# Designing a minibinder against a Trichodelitschia bisporula cell wall protein

The target, a cell wall protein or possibly one domain of it: MRFSVTSLLTFSSLAFSLPIEQQPNANPTETAIQQTTRGLKTLSNSLNALTARNADVVSLSSQIMRNGNGLTSIMREGAYQVRRGPDLNVNEALFLTQPVNDMITQTQQTTQSWSASKRIIIGSGGKTVTLNILNDHLAAAAEFSDAMVAKMPALAKSTAQLYGTRAKMLIETAINEFKRS

The starting binder: MASSSLSDRQNKKFEKYQSNAKKAAEAYKKVKANADDDDDEDDDLLELALQRFDSASEKLMDFLIELRDD

Predicted complex (target, then binder):
Amino acid sequence: MRFSVTSLLTFSSLAFSLPIEQQPNANPTETAIQQTTRGLKTLSNSLNALTARNADVVSLSSQIMRNGNGLTSIMREGAYQVRRGPDLNVNEALFLTQPVNDMITQTQQTTQSWSASKRIIIGSGGKTVTLNILNDHLAAAAEFSDAMVAKMPALAKSTAQLYGTRAKMLIETAINEFKRS
Amino acid sequence: MASSSLSDRQNKKFEKYQSNAKKAAEAYKKVKANADDDDDEDDDLLELALQRFDSASEKLMDFLIELRDD
Repeated sequence: MRFSVTSLLTFSSLAFSLPIEQQPNANPTETAIQQTTRGLKTLSNSLNALTARNADVVSLSSQIMRNGNGLTSIMREGAYQVRRGPDLNVNEALFLTQPVNDMITQTQQTTQSWSASKRIIIGSGGKTVTLNILNDHLAAAAEFSDAMVAKMPALAKSTAQLYGTRAKMLIETAINEFKRS
Repeated sequence: MASSSLSDRQNKKFEKYQSNAKKAAEAYKKVKANADDDDDEDDDLLELALQRFDSASEKLMDFLIELRDD
């Protein structure tokens, strides 16, 4: 009877559902990905609130700045923890497929939230601050991607680079939209 | 015969999906390198190239998730 990859991944999903997110594990890369995804979702939610009828633009702008800078910190801390962690074998790299997919999906959604909020942000005088946040995100995403690639088994390094490239390209799309406005 | 965790058929599919995603990423890089900052048509070309890379990388991800579930 073959071992199923599904059986190996089930444990990681259970760890995600714990009420306290201080669960130690041997693979800090999964934790860093999950924390980055949560930071992206928090930022997206604050951006989406900006487009609501009767939005408190001053309060939400402060919240967006905190969430934007917080996401930079999450990614940079994630890169640091990934580099300190163990090298991954092939099975461990395969366990990251769903977490990576979730992170890329949330990156797309957060890029869409930036785009939807663009006119309000620019009209409120937030263009330069937003470009600074997005450039910090791009640099931090590159650091996180490089850390992940460094820990991947040789077989998976090319694939990890592709998904790191996809995340960076999505952030660049948001940067370009704000630059051209 | 030495057994691996991936069959020859699975390895060929992996290489095909990875190659398609690599080609789409290279196409994006070329469009970006040739793009002029002040040309709106170049913005449209960049968006199309990103959409094609998103599609190719999504197919690769679906394959990897299928492998994980085997």

The site is a largely helical surface of the target, with nonpolar and polar residues around T97, an exposed stretch including L162, Y163, R166 and M169, and a loop at R180. The binder meets it mainly through helix 2, with help from helix 1 and the connecting loop. Below, residues numbered up to 70 are the binder's, and higher numbers are the target's.

All structures and binding outcomes here come from computation, not measurement. Each step modifies the running best, initially the starting binder, and is compared with it.

## 1. L64V

L64, in helix 2, rests against the target's T97. Valine in its place is predicted to destabilize the complex, and no reliable binding pose emerges. The shorter, beta-branched side chain may fall short of T97, and it generally suits a helix less well. L64 stays.

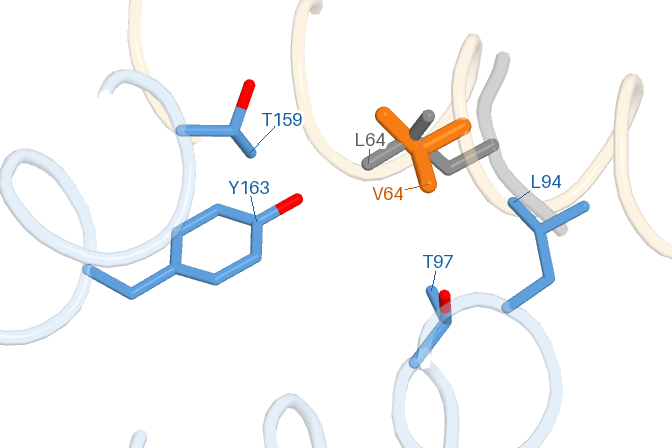
L64V near the target's L94, T97, T159 and Y163, with the old side chain gray, the new one orange and target residues blue. These views use one predicted model apiece and draw its polar contacts as dashes; some don't hold up in repeat predictions, and the text doesn't count them.

## 2. S3N

S3 lies in the N-terminal loop and makes no lasting target contact. The replacement leaves predicted stability essentially unchanged. N3 finds no partner either, and although the binder's M1 now touches L94, that brings no evident benefit. Serine is retained.

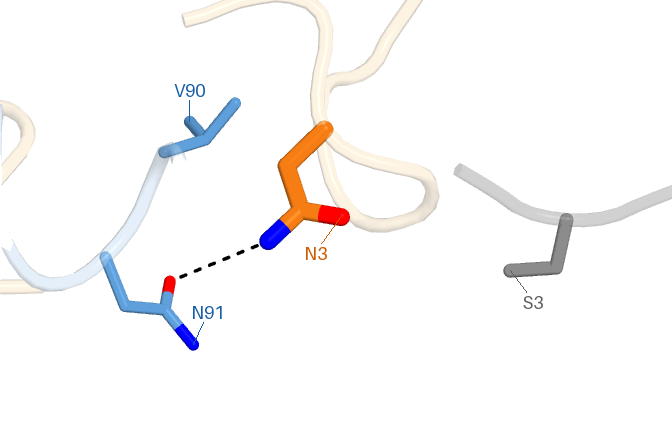
S3N near the target's V90 and N91, with the old binder superimposed on the new pose.

## 3. L46Y, D54W and I65H

All three positions are in helix 2. L46 grazes N176, D54 forms a hydrogen bond to Q108 and a salt bridge with R166, and I65 brushes T97, Q98 and N101. The combination underperforms in silico and is dropped, with its placement on the target uncertain. Losing the acid beside R166 is a plausible cause, but the three effects cannot be separated.

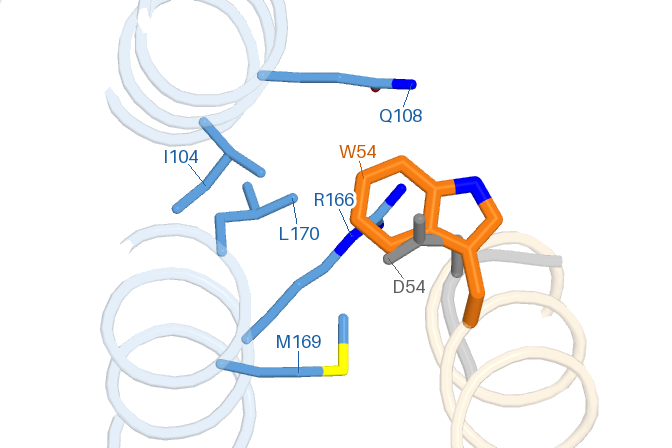
D54W with the target's I104, Q108, R166, M169 and L170.

## 4. S57T

S57, in helix 2, hydrogen-bonds to R166 and, through its backbone, to Y163. Threonine is predicted to stabilize the complex. It preserves both bonds and also packs against Y163, so the added methyl group probably fills space beside the ring without sacrificing the hydroxyl. T57 enters the running best.

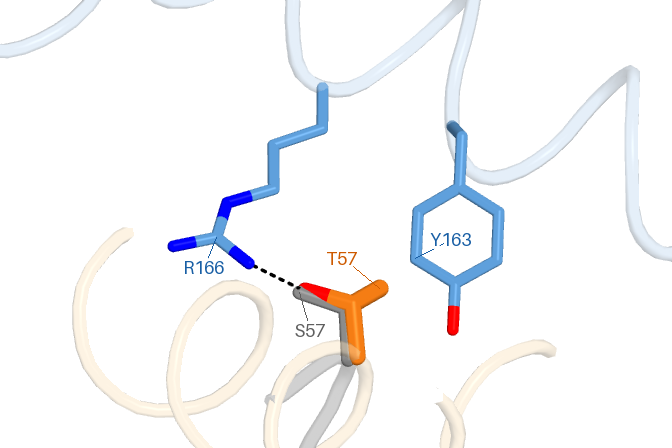
S57T with the target's Y163 and R166.

## 5. L60K

One helical turn along, L60 also leans on Y163. With lysine here, the design underperforms in silico by a wide margin and has no dependable pose. The likely problem is that a charged group, costly to strip of water, replaces a nonpolar partner for the ring. Leucine remains.

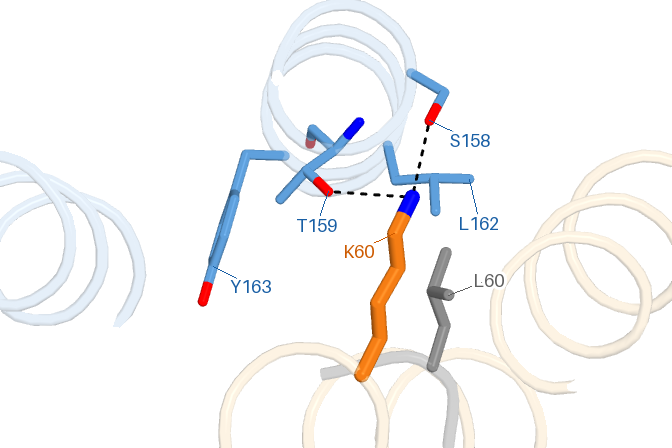
L60K with the target's S158, T159, L162 and Y163.

## 6. T57V

T57 packs against Y163 and hydrogen-bonds to both Y163 and R166. Valine is predicted to destabilize the complex, and the binder can no longer be placed with confidence. Valine has nearly the shape of threonine but no hydroxyl. Together with the serine comparison, this suggests that the methyl helps as an addition to the polar group and cannot substitute for it. T57 is kept.

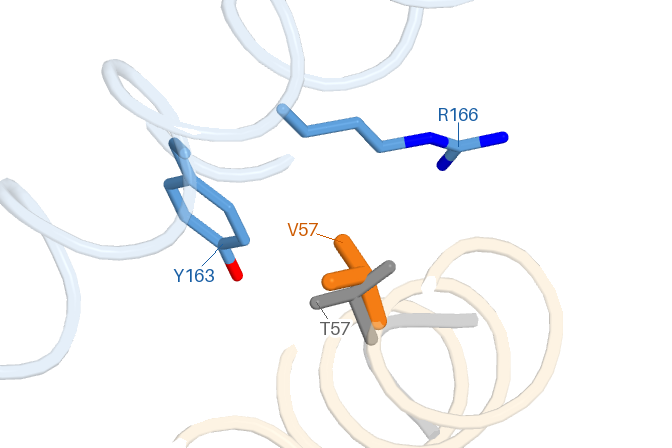
T57V with the target's Y163 and R166.

## 7. Y28H

Y28, in helix 1, lies against M169. The histidine variant outperforms the running best in silico and is carried forward. H28 still packs on M169, while a salt bridge between the binder's E58 and R166 disappears. The smaller ring may fit more comfortably, but the contacts do not explain the gain.

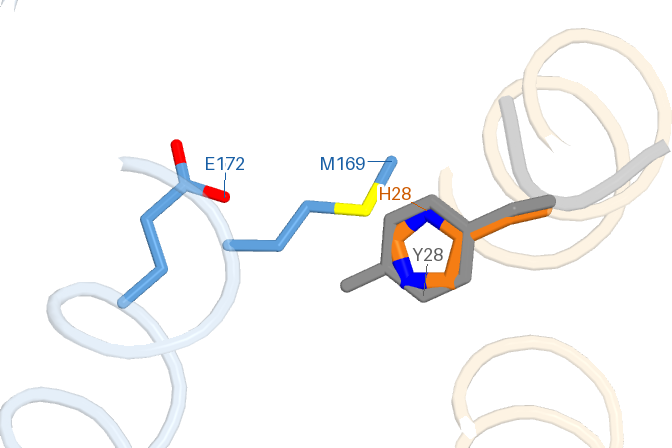
Y28H with the target's M169 and E172.

## 8. I65F

I65, in helix 2, makes only glancing contact with T97, Q98 and N101. Phenylalanine is predicted to stabilize the complex greatly, and it joins the running best.

F65 packs against all three residues. Polar side chains have carbon atoms and flat amide faces that a ring can cover, and the longer reach probably lets it do so. Elsewhere, the binder's L6 and F14 meet L155, E58 regains its salt bridge with R166, and M61 loses touch with T97. Some of the benefit may therefore come from a wider adjustment of the interface.

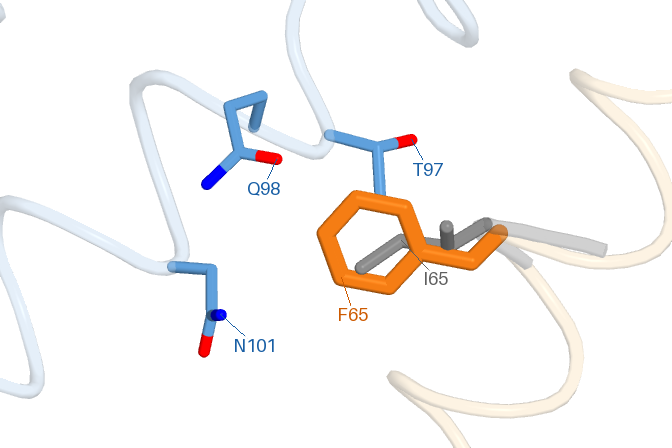
I65F with the target's T97, Q98 and N101.

## 9. R68F

R68, near the end of helix 2, packs against F95. A large destabilization of the complex is predicted for this replacement. F68 touches L94 and T97 as well as F95, yet the binder's Q18 loses its hydrogen bond to S158. The rigid ring may shift the binder where flexible arginine could adapt, showing that added nonpolar contact need not help. R68 stays.

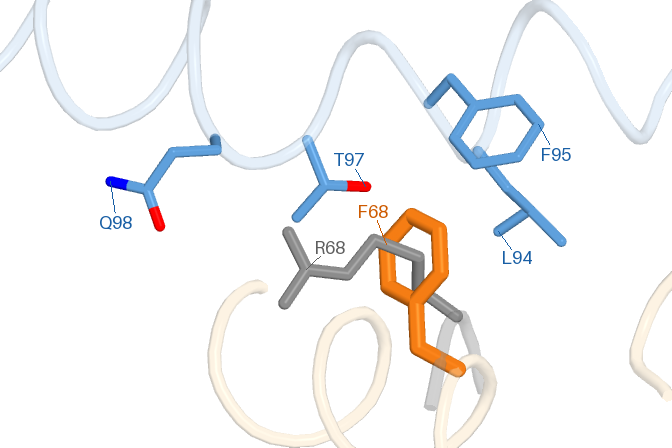
R68F with the target's L94, F95, T97 and Q98.

## 10. K59A

K59 sits in helix 2 without a steady partner on the target. Alanine performs about equally in silico. It too stays clear of the target, which probably explains the tolerance, and the L6 contact with L155 lapses at no apparent cost. The replacement is not adopted.

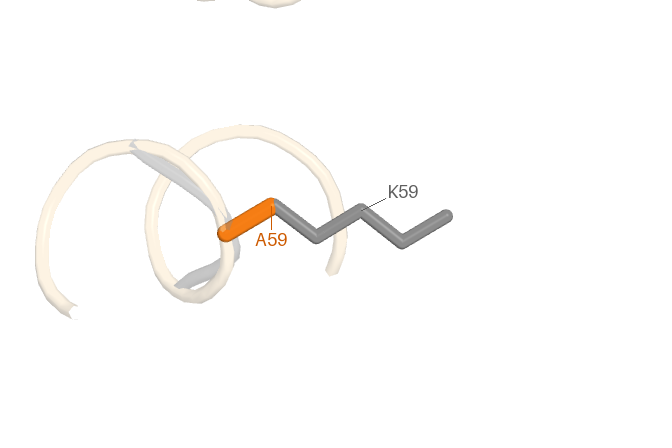
K59A, with the old binder superimposed on the new pose and no target residue close enough to draw.

## 11. L6M, D43E and F65W

L6, in the N-terminal loop, touches L155. In helix 2, D43 forms a salt bridge with R180, and F65 covers T97, Q98 and N101. Together the replacements are predicted to destabilize the complex severely, leaving no trustworthy pose. Tryptophan may be too bulky where phenylalanine fits, though either other change could contribute. None is kept.

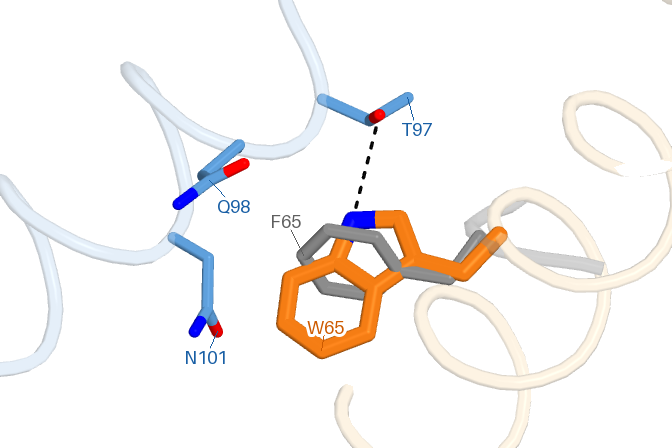
F65W with the target's T97, Q98 and N101.

## 12. N34K

N34, in helix 1, has no persistent target contact. Lysine makes little difference in silico and likewise stays out of the interface. The binder's L6 leaves L155 and its K32 loses a salt bridge with E172, which suggests that neither contact is decisive. N34 remains.

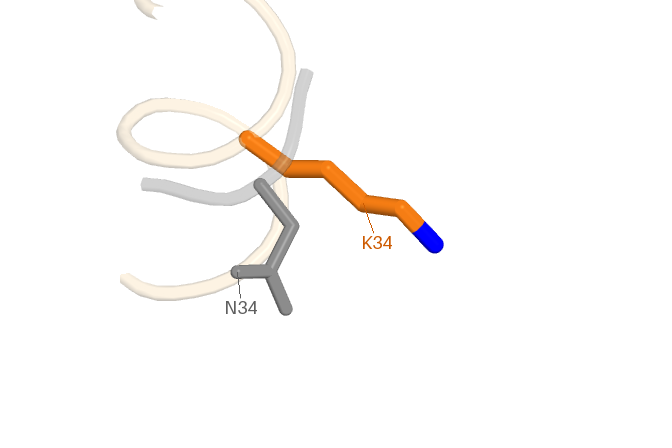
N34K, with no target residue close enough to draw.

## 13. F14L, D37V and D54E

F14, in helix 1, packs on L155 and T159. D37, in the connecting loop, has no steady contact at this stage, while D54 both packs and pairs its charge with R166. This set outperforms the running best in silico, and all three are carried forward.

L14 only skims its former partners, V37 makes a backbone hydrogen bond to R180, and E54 packs on R166 without the salt bridge. Better seating of the loop might outweigh the lost contacts, but no single replacement can be credited.

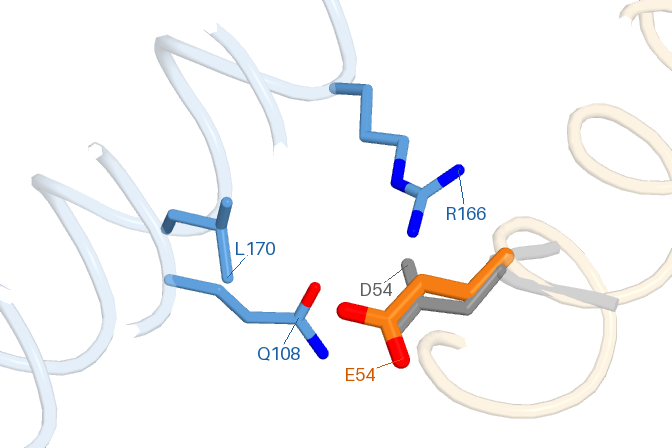
D54E with the target's Q108, R166 and L170.

## 14. D38G

D38, in the connecting loop, just brushes R180. Predicted stability is about the same with glycine. G38 makes no lasting contact, so the original touch probably contributes little in this design. Aspartate is retained.

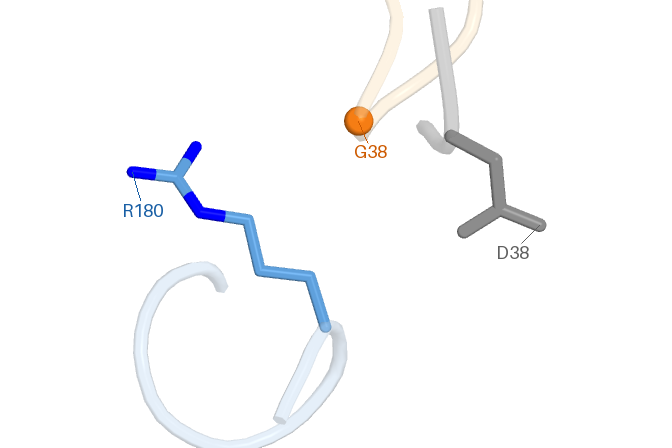
D38G with the target's R180.

## 15. D43M

D43, early in helix 2, now rests against R180 without a salt bridge. Methionine is predicted to stabilize the complex and becomes part of the running best. M43 packs on both N176 and R180, probably because its long, flexible side chain can lie along their carbon portions. The binder's D38 also gains a hydrogen bond to the S181 backbone, and E54 forms a salt bridge with R166. An arginine can evidently offer a packing surface as well as a charge.

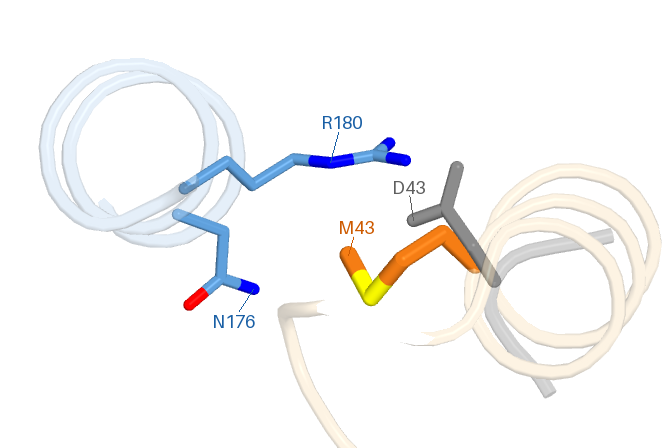
D43M with the target's N176 and R180.

## 16. L6F

L6 touches L155 from the N-terminal loop. In silico, the phenylalanine variant is level with the running best. F6 reaches V90 and L94 as well as L155, but the binder's L64 loses contact with T97, so gain and loss may cancel. L6 stays.

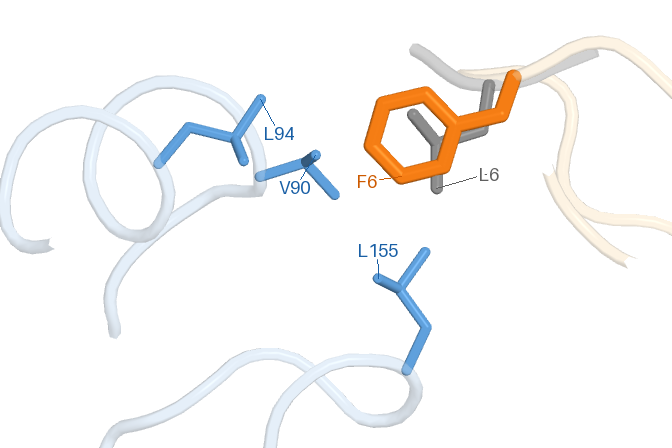
L6F with the target's V90, L94 and L155.

## The resulting design

The overall best is the design from step 15: MASSSLSDRQNKKLEKYQSNAKKAAEAHKKVKANADVDDDEDMDLLELALQRFESATEKLMDFLFELRDD

It carries F14L, Y28H, D37V, D43M, D54E, S57T and I65F. It far outperforms the starting binder in silico, and its interface is predicted with confidence.

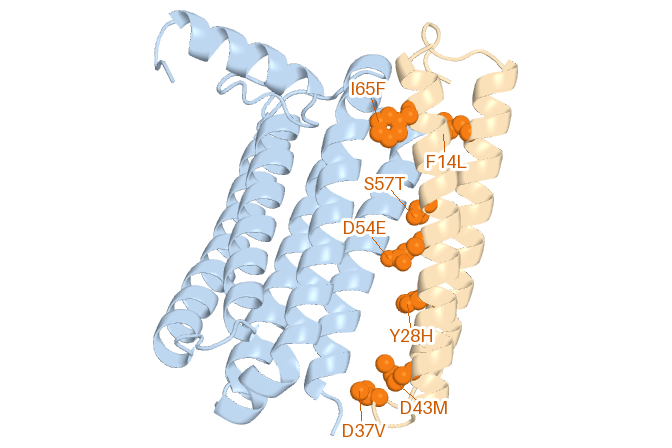
The whole final complex, with the target pale blue, the binder pale orange and side chains that differ from the start as orange spheres.

## What this target wants from a binder

The predictions favor an interface carried by helix 2. Around the target's Y163 and R166, they favor a small hydroxyl-bearing residue at binder position 57, preferably threonine, and leucine at 60. Near T97, Q98 and N101, they favor leucine at 64 and phenylalanine at 65, with arginine at 68 against L94 and F95. L50, F53 and M61 add nonpolar packing, and the acids at 54 and 58 pair with R166, though none of these was tested alone.

Toward the edges, the predictions favor histidine at 28 against M169 and methionine at 43 along N176 and R180. Helix 1 also supplies hydrogen bonds from Q18 to S158 and T159. The replacements tried at 3, 34, 38 and 59, and phenylalanine at 6, matter little.

The predictions argue against removing the hydroxyl at 57, placing lysine at 60, shortening 64 to valine or putting phenylalanine at 68. Tryptophan at 54 and histidine or tryptophan at 65 are suspect, but were tried only in combinations.